Engineer: The target is a HAD family hydrolase from Chloroflexota: MNIYFDCDYTLITWDGKLRPKVEDTFRKLKEDGHDIYVWSGVGIRWLEVRRHNLEQYVTDCFHKPLFDYERKMQEFGIDPRPDIIVDDYLEITRFFGGIRITPYVYEKLDDRDMDKVYQFISSVSSNQRPDFTLNS

The starting binder is a nanobody: EVQLVESGGGLVQPGGSLRLSCAASGFTIIDYIMSWVRQAPGKGLEWVSYITDPDGITNYADSVKGRFTISRDNSKNTLYLQMNSLRAEDTASYYCARHDRFDAGGVVWGQGTLVTVSS

Analyst: All structures and binding outcomes here are computed predictions, not measurements.

Engineer: Numbering each chain sequentially, what about phenylalanine in place of the binder's Ile57, a CDR2 residue with no steady target contact?

Analyst: Predicted affinity rises, making this the incumbent. The ring rests against the target's Thr102, and binder Asn59 gains contact with target Lys108. The larger side chain probably spans a gap.

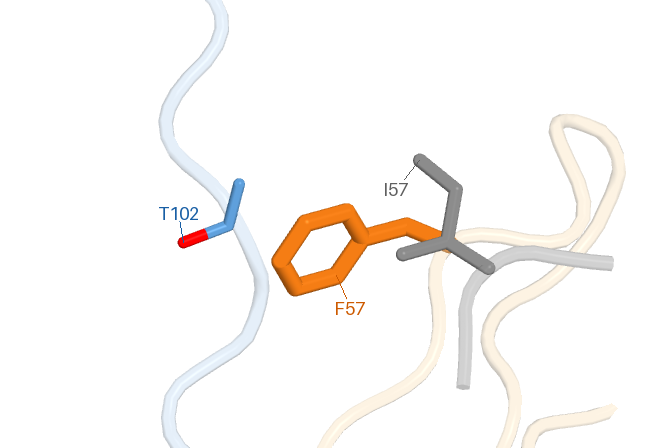
Phenylalanine in place of Ile57, with the old side chain gray, the new one orange and target Thr102 blue. Each close-up shows one of several predicted models, with close polar atoms joined by dashes; the text follows the consensus of the predictions, so the two can differ.

Engineer: And methionine in place of Asp100 in CDR3, whose backbone hydrogen-bonds to target Tyr9?

Analyst: It scores below the incumbent. The bond survives, but binder Asn59 loses target Lys108, and binder Ala104 loses target Tyr9. Aspartate may help shape the loop.

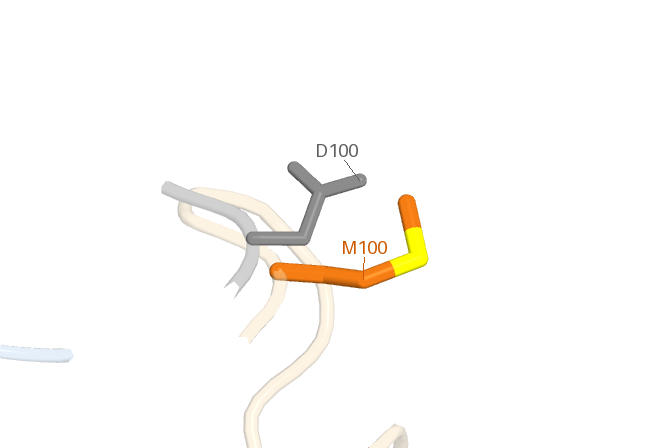
Methionine in place of Asp100, with no target residue near enough to draw.

Engineer: Ser35 in CDR1 touches and hydrogen-bonds to target Tyr106. What does tryptophan in its place do?

Analyst: That variant ranks far worse, and the model cannot place it with confidence. There is probably no room for so large a ring.

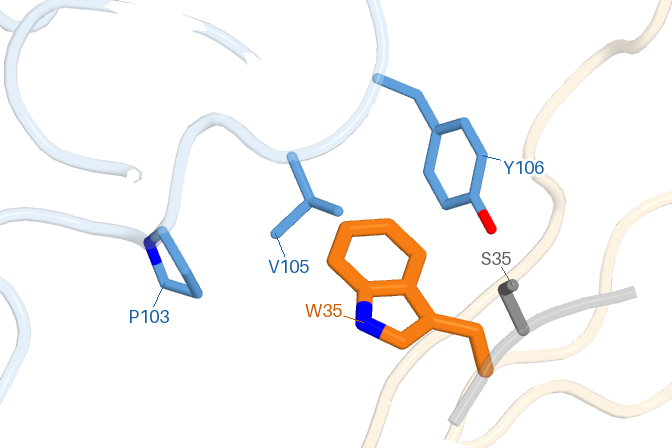
Tryptophan in place of Ser35, with target Pro103, Val105 and Tyr106.

Engineer: What about alanine in place of that same Ser35?

Analyst: It comes out ahead in the prediction and is carried forward. Alanine still touches target Tyr106, without the hydrogen bond, suggesting that small size matters more here than polarity.

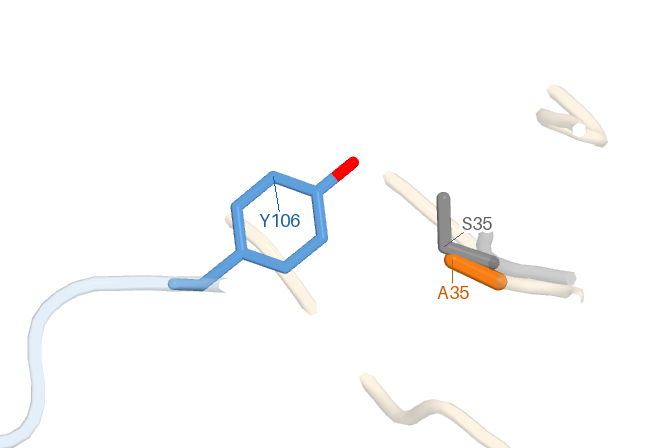
Alanine in place of Ser35, with target Tyr106.

Engineer: How does tryptophan fare in place of Asn59, the CDR2 residue against target Lys108?

Analyst: Predicted affinity falls sharply. Tryptophan still meets the lysine, and binder Tyr50 gains packing against target Pro103. However, framework Trp47 loses both target Lys108 and its hydrogen bond to the backbone of target Glu107. The new ring may crowd that neighbor.

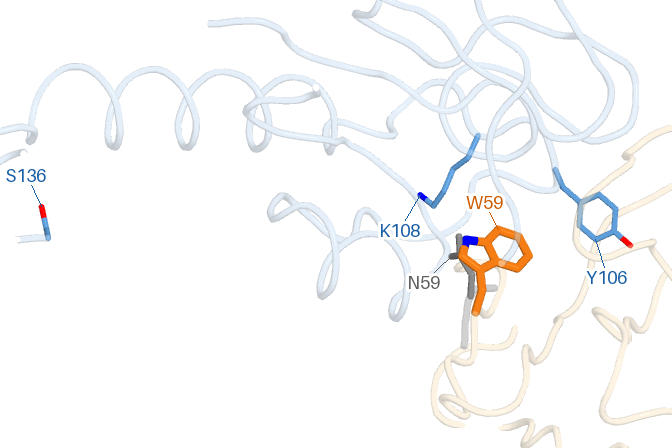
Tryptophan in place of Asn59, with target Tyr106, Lys108 and Ser136.

Engineer: With Ala35 now in the binder, what about methionine in place of Asp100, the backbone partner of target Tyr9?

Analyst: It again ranks worse. The backbone bond persists, and the contacts do not explain the drop.

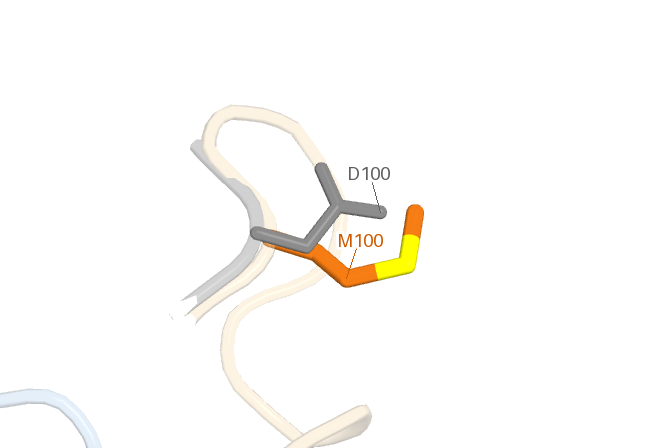
Methionine in place of Asp100, with no target residue close enough to show.

Engineer: Val107 in CDR3 lies against target Trp14. What happens with threonine in its place?

Analyst: The variant is less likely to bind, by the model. Threonine keeps that contact, while binder Asn59 loses target Lys108. The shapes are similar, so a hydroxyl probably suits the aromatic surface less than a methyl does.

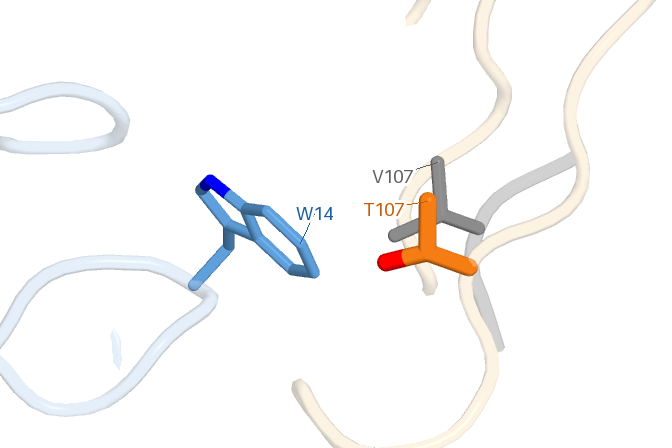
Threonine in place of Val107, with target Trp14.

Engineer: His99 in CDR3 touches the target's Trp14, Val105 and Tyr106, hydrogen-bonding to the last. What about isoleucine in its place?

Analyst: It scores far below the incumbent, and no reliable binding arrangement emerges. A branched, nonpolar side chain presumably cannot stand in for a flat, hydrogen-bonding ring.

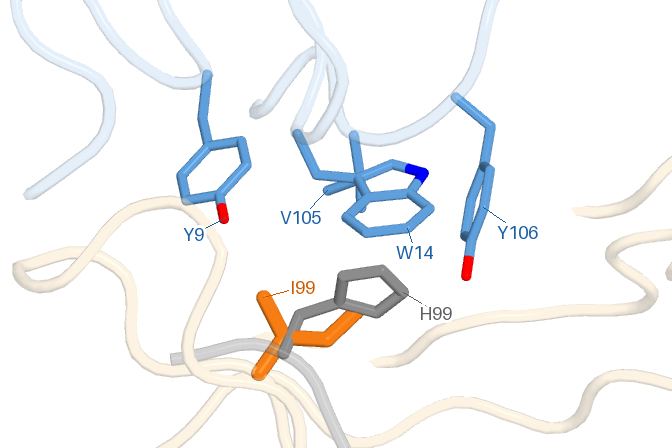
Isoleucine in place of His99, with target Tyr9, Trp14, Val105 and Tyr106.

Engineer: And tyrosine in place of His99, among those same neighbors?

Analyst: That comes out far behind in the prediction. Tyrosine keeps target Trp14 and the bond to target Tyr106, but loses target Val105. Binder Ala35 also parts from target Tyr106, and binder Trp47 from target Glu107 and Lys108. The longer ring may wedge the surfaces apart.

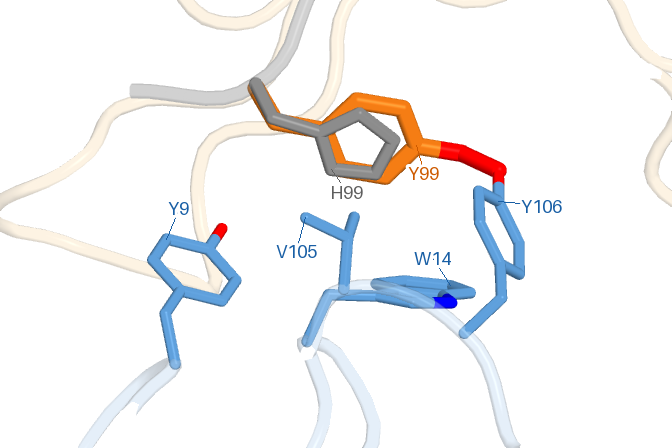
Tyrosine in place of His99, with target Tyr9, Trp14, Val105 and Tyr106.

Engineer: Tyr50 in CDR2 hydrogen-bonds to the backbone of target Pro103 and touches target Val105 and Tyr106. Arg101 in CDR3 forms a salt bridge with target Asp88, bonds to its backbone and touches target Tyr89. What about tryptophan in place of both?

Analyst: Predicted affinity falls steeply. Both rings touch the old partners and lie against target Pro103, but those hydrogen bonds and the salt bridge vanish. Binder Phe57 gains target Arg100, while binder Thr52 loses target Pro103. Packing seems a poor substitute for the polar links, though neither swap can be blamed alone.

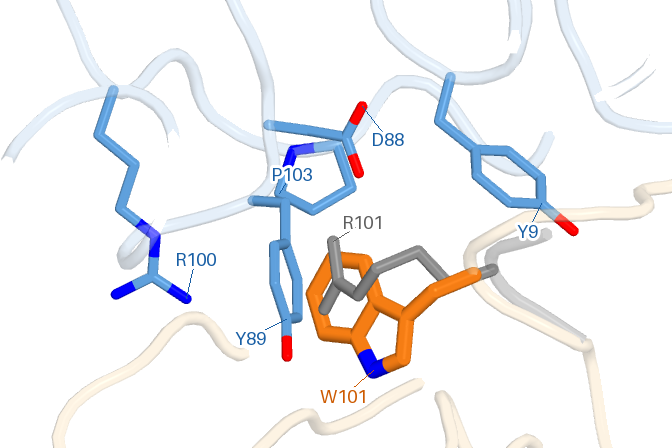
Tryptophan in place of Arg101, with target Tyr9, Asp88, Tyr89, Arg100 and Pro103.

Engineer: What about just proline in place of Tyr50, the residue bonded to target Pro103?

Analyst: It ranks worse than the incumbent. Proline still touches target Val105 and Tyr106 but cannot supply the hydrogen bond. That loss may be the cost, and proline could also strain the strand.

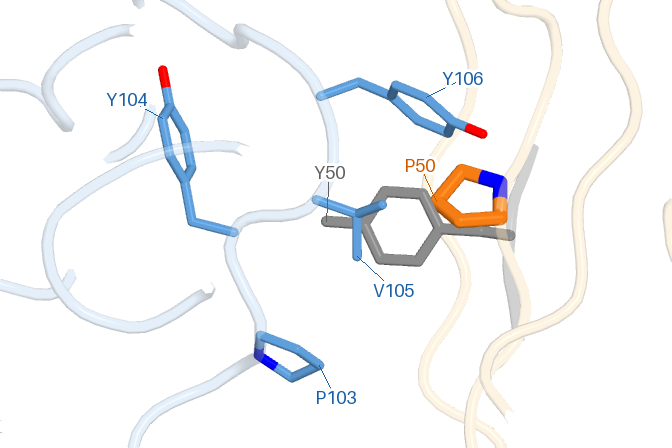
Proline in place of Tyr50, with target Pro103, Tyr104, Val105 and Tyr106.

Engineer: Ile29 in CDR1 has no steady target contact, and Thr52 in CDR2 rests on target Pro103. How about valine in place of Ile29 with serine in place of Thr52?

Analyst: This variant scores above the incumbent and replaces it. Val29 makes no lasting contact either, and Ser52 only grazes target Pro103. The contacts do not explain the gain, and the credit cannot be divided.

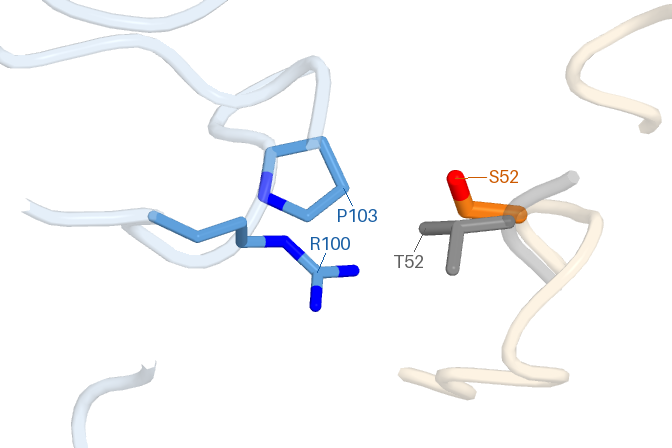
Serine in place of Thr52, with target Arg100 and Pro103.

Engineer: Binder Phe57 now touches target Thr102 and Pro103. What about tyrosine in its place, plus tryptophan in place of Arg101, the partner of target Asp88?

Analyst: By the model, the pair is less likely to bind. Tyr57 keeps both contacts and adds target Ser136. Trp101 lies against target Asp88, Tyr89 and Pro103 without the salt bridge or hydrogen bond. Their loss is a plausible cause, but is not isolated.

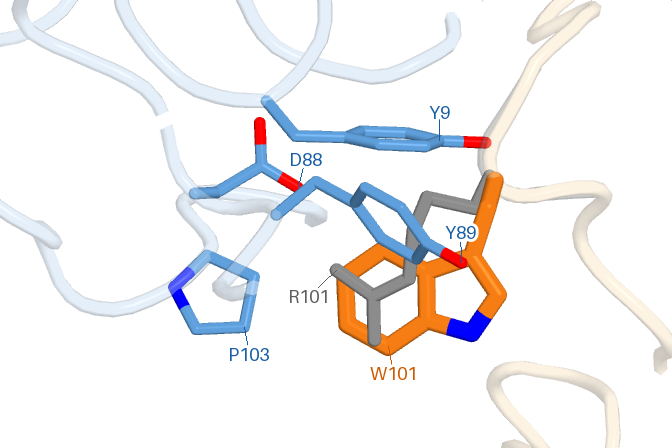
Tryptophan in place of Arg101, with target Tyr9, Asp88, Tyr89 and Pro103.

Engineer: And arginine in place of Ser52, which just brushes target Pro103?

Analyst: It ranks far worse. Arg52 touches that proline and takes over the salt bridge and backbone bond to target Asp88, which binder Arg101 loses. It also sits near the target's positive Arg100. Competition and repulsion probably outweigh the new links.

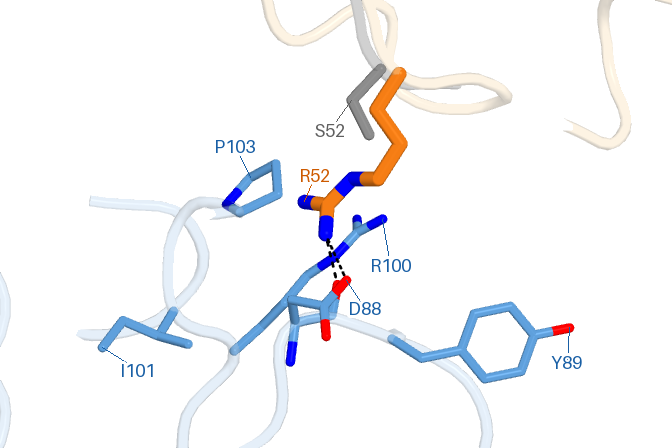
Arginine in place of Ser52, with target Asp88, Tyr89, Arg100, Ile101 and Pro103.

Engineer: Binder Tyr50 now bonds to the target backbone at both Pro103 and Val105, and binder Arg101 still holds target Asp88. What about phenylalanine in place of Tyr50 with lysine in place of Arg101?

Analyst: Together they come out far behind in the prediction. Phe50 touches target Pro103, Val105 and Tyr106 without hydrogen bonds. Lys101 loses target Asp88 and Tyr89 and scarcely reaches target Tyr9, while binder Asp103 gains target Val42. Keeping a ring and a charge appears insufficient without the hydroxyl and guanidinium groups, though their shares are unknown.

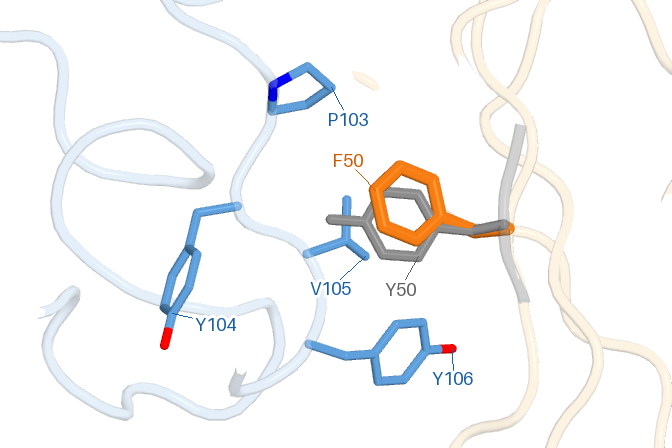
Phenylalanine in place of Tyr50, with target Pro103, Tyr104, Val105 and Tyr106.

Engineer: On this incumbent, how does tyrosine fare in place of His99, which still meets target Trp14, Val105 and Tyr106?

Analyst: Predicted affinity falls a long way. Tyrosine keeps those contacts and the hydrogen bond, but binder Ala35 and Val37 lose target Tyr106, and binder Trp47 loses its bond to target Glu107. Again, the extra bulk seems to disturb the neighbors.

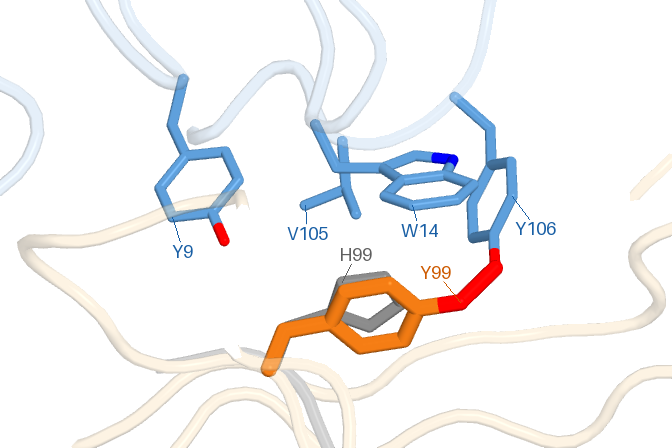
Tyrosine in place of His99, with target Tyr9, Trp14, Val105 and Tyr106.

Engineer: Which design is best overall?

Analyst: The one carrying Val29, Ala35, Ser52 and Phe57 ranks far better than the start, with a confidently predicted interface: EVQLVESGGGLVQPGGSLRLSCAASGFTVIDYIMAWVRQAPGKGLEWVSYISDPDGFTNYADSVKGRFTISRDNSKNTLYLQMNSLRAEDTASYYCARHDRFDAGGVVWGQGTLVTVSS

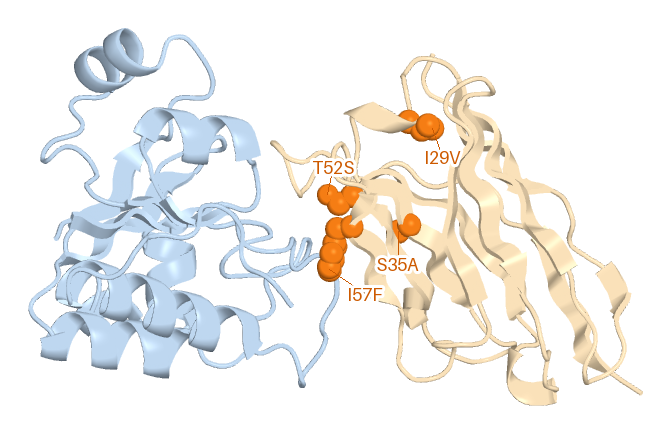
The final complex, with the target pale blue, the binder pale orange and the changed side chains as orange spheres.

Engineer: What does this target want from a binder?

Analyst: The predictions favor a close fit around the target's Tyr106, formed by the binder's small Ala35, compact His99, Val37, Trp47 and Tyr50. They favor keeping the hydrogen bonds from binder Tyr50 to the target backbone and pairing binder Arg101 with target Asp88, although that arginine is never swapped alone.

Around this core, they prefer an aromatic ring at binder position 57 against target Thr102 and Pro103, and nonpolar Val107 against target Trp14. They also prefer the binder's Asp100 and Asn59 to the alternatives tried, and Val29 with Ser52 as a pair. They disfavor bulky rings at binder positions 35 and 59, isoleucine or tyrosine at 99, a competing arginine at 52, and trading the polar links at 50 and 101 for packing alone.